# A minibinder series against a single-stranded DNA-binding protein

The starting design was a 93-residue minibinder set against the single-stranded DNA-binding protein of Lacticaseibacillus. All structures and effects on binding described here were computed, not measured.

Target sequence: MNNVNLIGRIATDVKTGNGVVSSLLAVHRIYHSQDGQDTDFIPLSVFGHQADNFEKMVKKGQMIGIDGSIKTSEYIDKSTGEKKYGWSVALSHFYLLDSGHHDASPKA

Starting design: MSATELMKQLLEALEKGEKAAKKVLEKAEKEKFDDLESFMAPAAFASFVKDDPKKAKRYLSPLKRAVKLFEDDEPNATFQQLGRAFFAMFNDQ

Backbone model:
Amino acid sequence: MNNVNLIGRIATDVKTGNGVVSSLLAVHRIYHSQDGQDTDFIPLSVFGHQADNFEKMVKKGQMIGIDGSIKTSEYIDKSTGEKKYGWSVALSHFYLLDSGHHDASPKA
Amino acid sequence: MSATELMKQLLEALEKGEKAAKKVLEKAEKEKFDDLESFMAPAAFASFVKDDPKKAKRYLSPLKRAVKLFEDDEPNATFQQLGRAFFAMFNDQ
């Protein structure tokens, strides 16, 4: 089982390319970490029918809820030939939770 | 062009000024990449610079760090660094 549920603010412009829609989600931490950070910046990837909806409906600064799954990735750096690793949340559903305050940039 | 090279061009343009940054931002919107991380990192960087190029120039050091992290194969650390820089700029009055 691979389930992720997050609430946060969209931190970057929604970008579409190669059949994928992406953005960063700013998620406030429930406790203060030793590194002084209070926010996680989670890469979201959105595919298929939901990608079209996400692109049309979601803007930077909006508070959203999402459900999805962790997706790990391997890719080859074209310049070095080296294998590289990343991860994102592959979004299944999103819910607009906006409170009525609309800043150009979100605060976590 | 690689995602790293594009982000380096955005840094250099931002150091030069708003007009140069705008030119590279237009180029960045047209670039295509084969993997998710190479697509997302310059897009997130471009989104940050596009909001306020003058204010973003005040954050060159953290932006340079983000590009170095991506060049060193740390894409998720790159996203964290870019997000931190964005929130610092947003809170900067």

The binder laid helices 3 and 5 across the target's strands. From helix 3, Leu36, Phe39 and Met40 covered a surface that included target Lys15, Ser22, Pro43 and Ser45. From helix 5, Phe79 and Phe87 met target Leu24 and Phe41, respectively, while binder Asn76 and Gln80 hydrogen-bonded to the target's backbone. Each mutant was made from the parent sequence, meaning the best binder up to that point, and compared with it.

## 1. Position 76

With leucine in place of Asn76, predicted affinity decreased sharply. The asparagine had rested against target Trp87 and hydrogen-bonded to its backbone. Leucine is similar in size but its side chain cannot make that bond, which may explain why the mutant could not be placed reliably on the target.

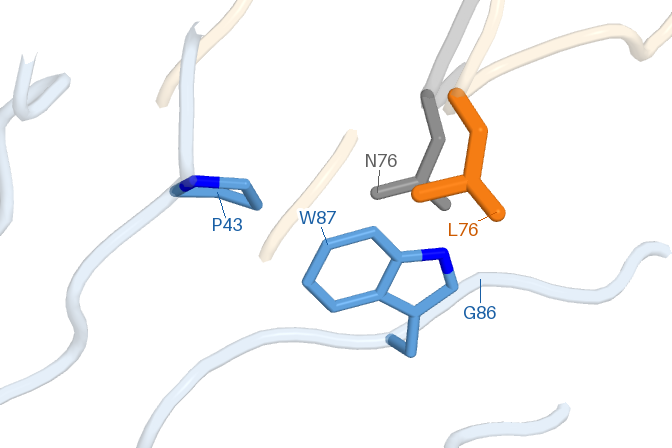
Leucine (orange) in place of Asn76 (gray), overlaid on the parent's pose, with target Pro43, Gly86 and Trp87 in blue. Here and below, any dashes link polar atoms that lie close in one sampled model; only those that persist from model to model count as bonds in the text.

## 2. Position 43

The mutant with lysine in place of Ala43 was predicted to bind far worse. In helix 3, the small alanine had sat against target Lys15. No dependable binding mode emerged, but a long, positive side chain there would plausibly both crowd and repel the target's lysine.

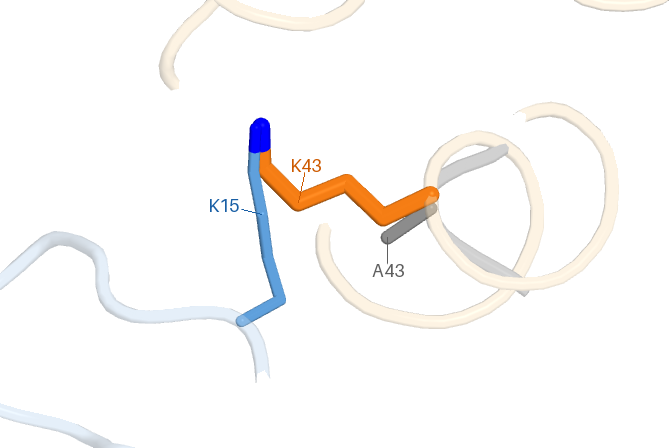
Lysine in place of Ala43, overlaid on the parent's pose beside target Lys15.

## 3. Positions 47 and 79

Threonine in place of Ser47, together with isoleucine in place of Phe79, came out far behind in the prediction. The serine had hydrogen-bonded to target Asp13 and Lys60, and the phenylalanine had covered target Leu24 and Pro43. Both replacements branch close to the backbone and might fit these helical sites awkwardly. The mutant's position on the target was uncertain, however, and neither mutation could be blamed separately.

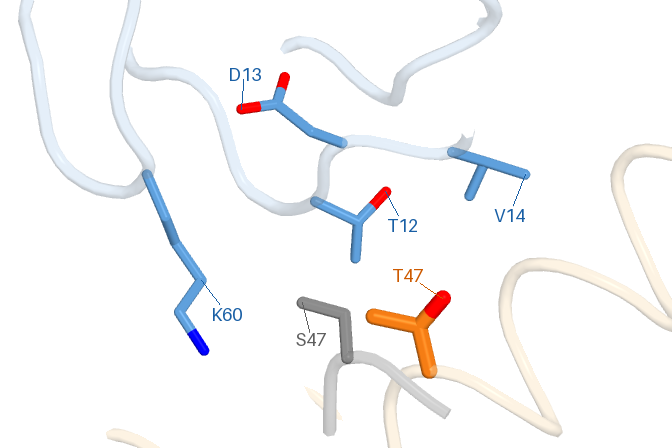
Threonine in place of Ser47, with target Thr12, Asp13, Val14 and Lys60.

## 4. Position 73

Glycine in place of Asp73 increased predicted affinity greatly, and this mutant became the parent sequence. The loop aspartate had formed a salt bridge with target Lys84, but it also lay near the negative charges of target Asp77 and Glu82. Glycine only grazed the target, while binder Glu71 gained a backbone hydrogen bond to target Lys84. Relief of repulsion, perhaps helped by a more flexible loop, seemed to outweigh the lost bridge.

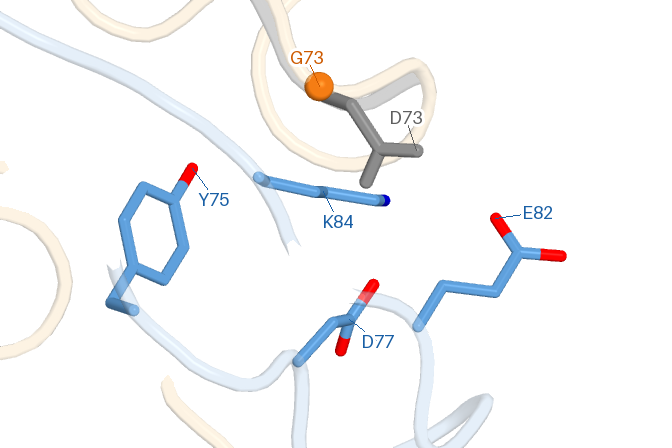
Glycine in place of Asp73, with target Tyr75, Asp77, Glu82 and Lys84.

## 5. Positions 36 and 51

Predicted affinity was much lower with proline in place of Leu36 and arginine in place of Asp51. The leucine had touched target Ser45, and the aspartate had paired with target Lys60. Proline can distort a helix and arginine could repel that lysine, but without a trustworthy model of the complex, both explanations remained conjecture.

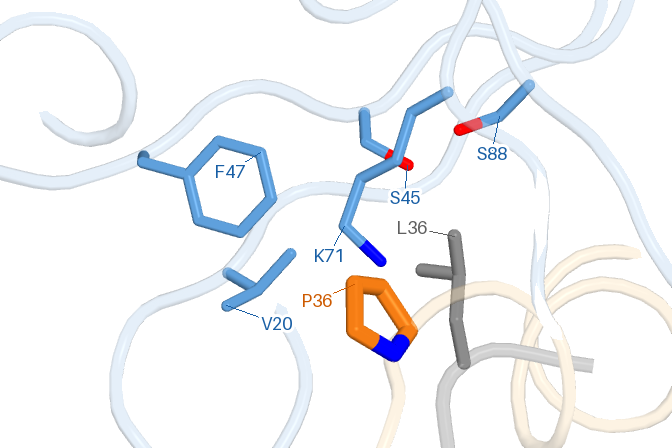
Proline in place of Leu36, with target Val20, Ser45, Phe47 and Lys71.

## 6. Position 37

Leucine in place of Glu37 left predicted affinity about the same, so the parent sequence was retained. The glutamate in helix 3 had hydrogen-bonded to target Ser73 and lain against target Tyr75 and Gly86. Leucine touched all three without the bond. Binder Leu36 gained packing, while binder Lys50 lost its salt bridge to target Asp13, so gains and losses may have cancelled.

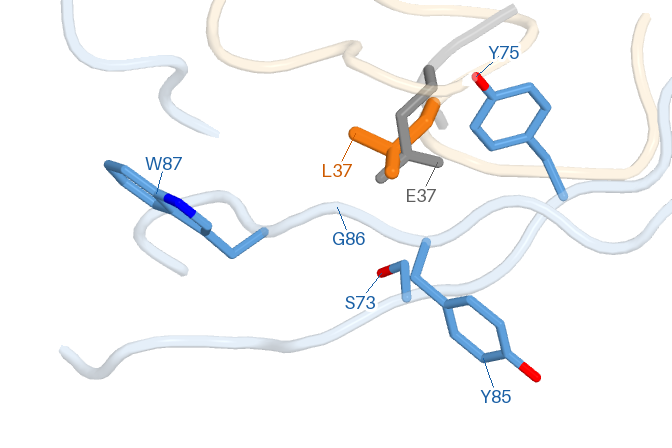
Leucine in place of Glu37, with target Ser73, Tyr75 and Gly86.

## 7. Position 37

With methionine in place of Glu37, the design was predicted to bind better, and the mutation was carried forward. Methionine also gave up the hydrogen bond and lay against target Ser73, Tyr75 and Gly86. Nearby, binder Leu36 reached target Val20 and Lys71, and binder Met40 reached target Leu44. Since leucine had made similar contacts without benefit, hydrophobicity alone seemed insufficient; the flexible, unbranched methionine may have fitted the surface more closely.

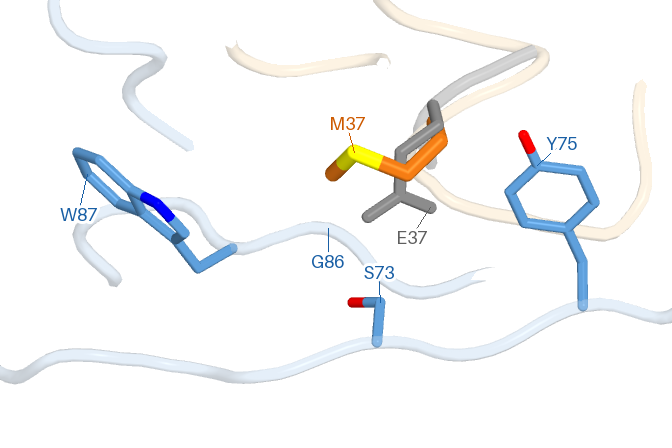
Methionine in place of Glu37, with target Ser73, Tyr75, Gly86 and Trp87.

## 8. Position 39

Tyrosine in place of Phe39 lowered predicted affinity. The phenylalanine had spread over target Lys15, Thr16, Gly17, Val20 and Ser22. Tyrosine added hydrogen bonds to the target's backbone but lost touch with target Thr16 and Ser22. Burying a hydroxyl means stripping away its water, and the new bonds may not have repaid that cost and the reduced packing.

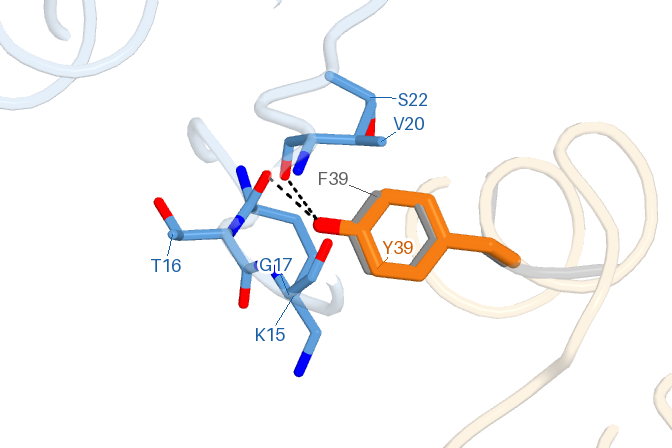
Tyrosine in place of Phe39, with target Lys15, Thr16, Gly17, Val20 and Ser22.

## 9. Positions 33 and 50

A mutant carrying aspartate in place of Phe33 and tyrosine in place of Lys50 came out behind in the prediction. The aspartate kept the loop's backbone hydrogen bond to target Asn18 and added a salt bridge to target Lys78. The lysine had only brushed target Asp13, and tyrosine found no lasting partner. Losses elsewhere, including the salt bridge from binder Glu29 to target Lys15 and a hydrogen bond from binder Ser47 to target Asp13, may have outweighed the gain.

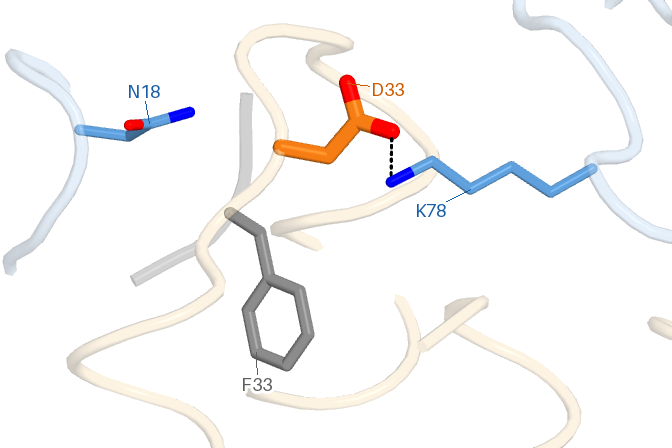
Aspartate in place of Phe33, with target Asn18 and Lys78.

## 10. Position 83

Predicted affinity decreased steeply with methionine in place of Gly83. In helix 5, the glycine had scarcely reached target Phe41, whereas methionine contacted target Ala11, Thr12, Leu24 and Phe41. Yet binder Met40 lost some packing, and binder Gln80 lost its hydrogen bond to target Gln37. The added bulk probably disturbed how the helices sat.

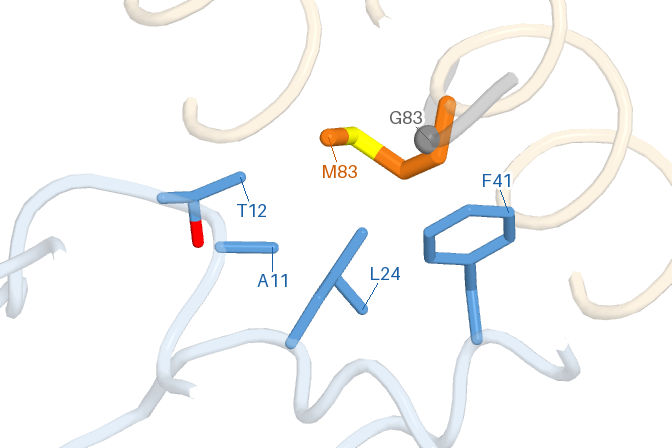
Methionine in place of Gly83, with target Ala11, Thr12, Leu24 and Phe41.

## 11. Positions 32 and 44

Glutamate in place of Lys32, combined with phenylalanine in place of Ala44, came out about level in the prediction and was not adopted. Binder position 32 lost a faint contact with target Asn18. Where alanine had met only target Leu24, the ring also covered target Thr12, Ser22 and Ser23. Contacts lost by binder Glu29, Phe39 and Met40 may have offset this wider coverage.

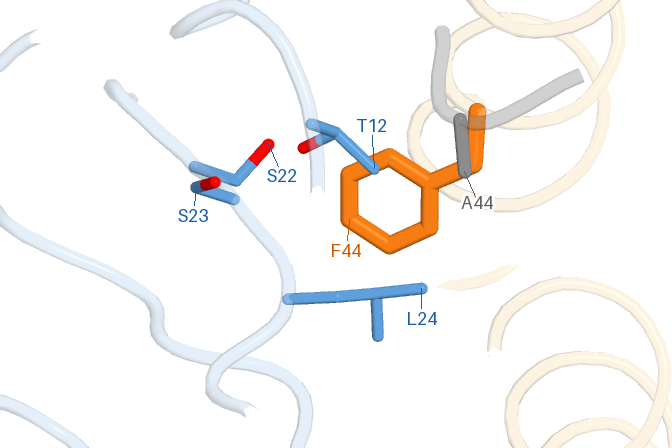
Phenylalanine in place of Ala44, with target Thr12, Ser22, Ser23 and Leu24.

## 12. Positions 44 and 90

Predicted affinity was higher with phenylalanine in place of Ala44 and aspartate in place of Phe90, and both entered the parent sequence. The new ring extended beyond target Leu24 to target Lys15, Ser22 and Ser23. In helix 5, binder Phe90 no longer had a consistent partner, whereas aspartate formed a salt bridge with target Lys60. Comparison with the previous mutant suggested that this bridge helped, although neither mutation was tested alone.

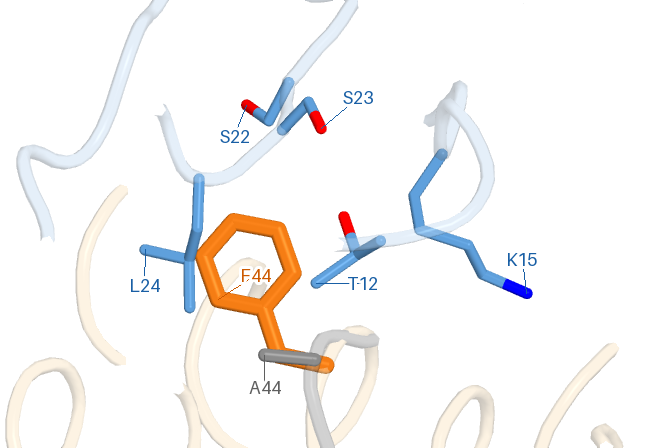
Phenylalanine in place of Ala44, with target Lys15, Ser22, Ser23 and Leu24.

## 13. Position 34

With glutamate in place of Asp34, predicted affinity was essentially unchanged, and the parent sequence stood. Both loop residues made only glancing contact with target Asn18. Lengthening the side chain while keeping its charge presumably mattered little at so lightly engaged a position.

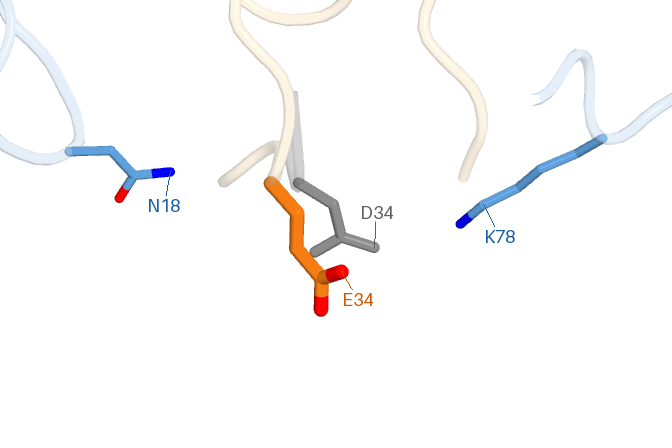
Glutamate in place of Asp34, with target Asn18 and Lys78.

## 14. Positions 83 and 84

The mutant with glutamine in place of both Gly83 and Arg84 was predicted to bind much worse. Binder Gln83 pressed against target Ala11 and Phe41, while binder Gln84 kept the arginine's contact with target Gln37 but lost target Phe41. The bridge from binder Asp90 to target Lys60 also disappeared. Crowding at position 83 would agree with the methionine result, though the second mutation could have contributed.

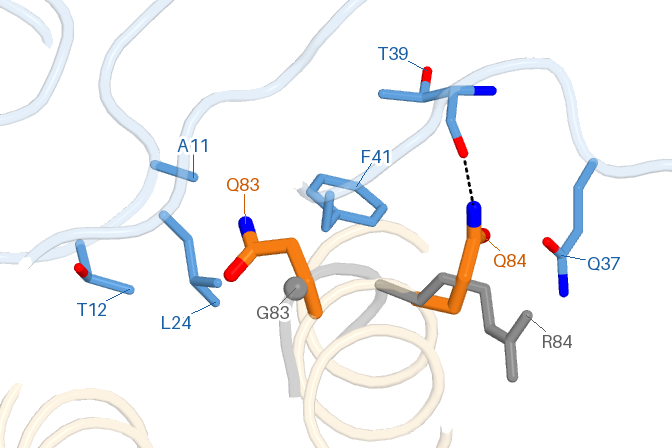
Glutamine in place of Gly83 and Arg84, with target Ala11, Leu24, Gln37 and Phe41.

## 15. Positions 51 and 79

Alanine in place of Asp51 and arginine in place of Phe79 together caused a large decrease in predicted affinity. Alanine removed a repulsion with target Asp13, but also the salt bridge to target Lys60. Arginine still lay on target Leu24 and Pro43 and added a hydrogen bond to the backbone of target Trp87. Placing a charge on that nonpolar patch was probably costly, but its effect could not be separated from the lost bridge.

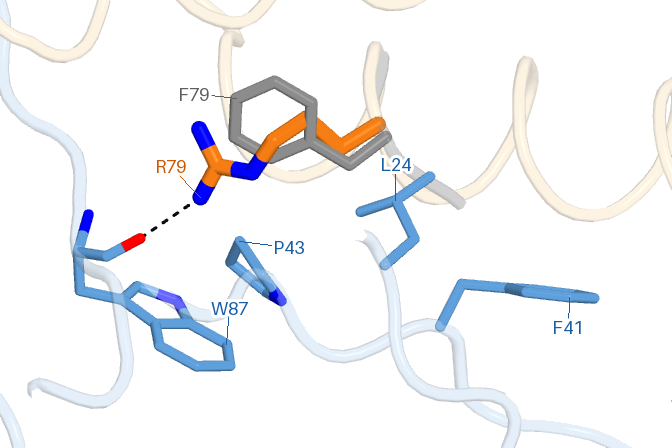
Arginine in place of Phe79, with target Leu24, Phe41, Pro43 and Trp87.

## 16. Positions 47 and 80

With tyrosine in place of Ser47 and glutamate in place of Gln80, the design came out far behind in the prediction. Where serine had by now only skimmed the surface, tyrosine leaned on target Thr12, Asp13 and Val14, and binder Phe39 and Phe44 lost contact with target Lys15. The glutamine had hydrogen-bonded to the backbone of target Thr39 and Phe41. Glutamate, lacking the amide donor, kept only the latter partner and brought negative charge near target Asp40. Either mutation could have been responsible.

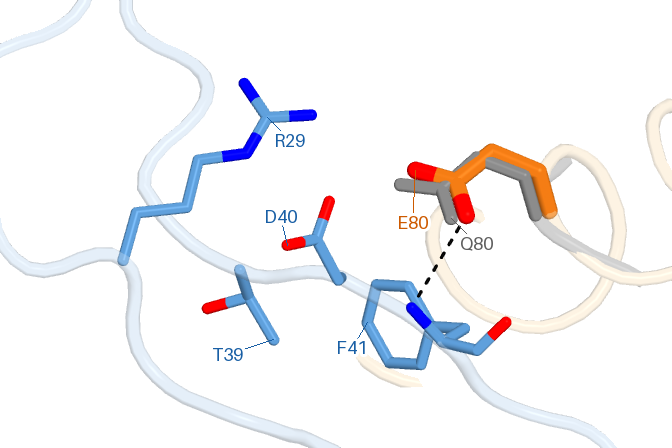
Glutamate in place of Gln80, with target Arg29, Thr39, Asp40 and Phe41.

## The final design and what the predictions favored

The best design was mutant 12, which was predicted to bind far better than the start. It carried methionine in place of Glu37, phenylalanine in place of Ala44, glycine in place of Asp73 and aspartate in place of Phe90.

Final design: MSATELMKQLLEALEKGEKAAKKVLEKAEKEKFDDLMSFMAPAFFASFVKDDPKKAKRYLSPLKRAVKLFEDGEPNATFQQLGRAFFAMDNDQ

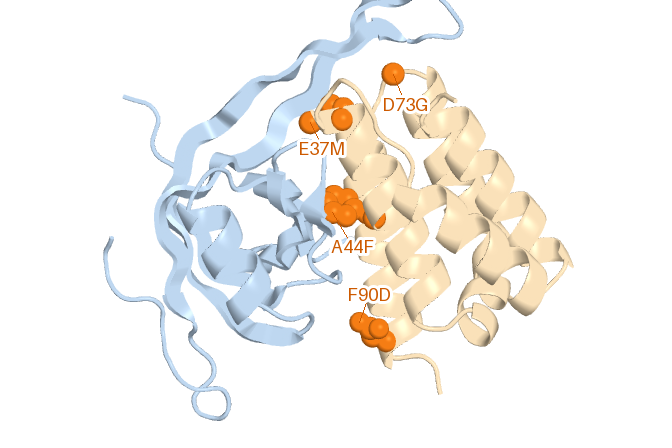
The final complex, with the target pale blue, the binder pale orange and the side chains that differ from the start as orange spheres.

The predictions favored nonpolar side chains across the target's strands: Leu36, Met37, Phe39, Met40 and Phe44 from binder helix 3, and Phe79 and Phe87 from helix 5. Beside them, the amides of binder Asn76 and Gln80 bonded to the target's backbone. Acidic residues at binder positions 51 and 90 paired with target Lys60, whereas position 73, near the target's own acids, did better as glycine.

The predictions argued for keeping binder positions 43 and 83 small, and for avoiding leucine at 76 or a ring hydroxyl at 39. With less certainty, because the mutations came in pairs, they also argued against proline at 36, replacing the serine at 47, the aspartate at 51 or the aromatic ring at 79, and placing a negative charge at 80.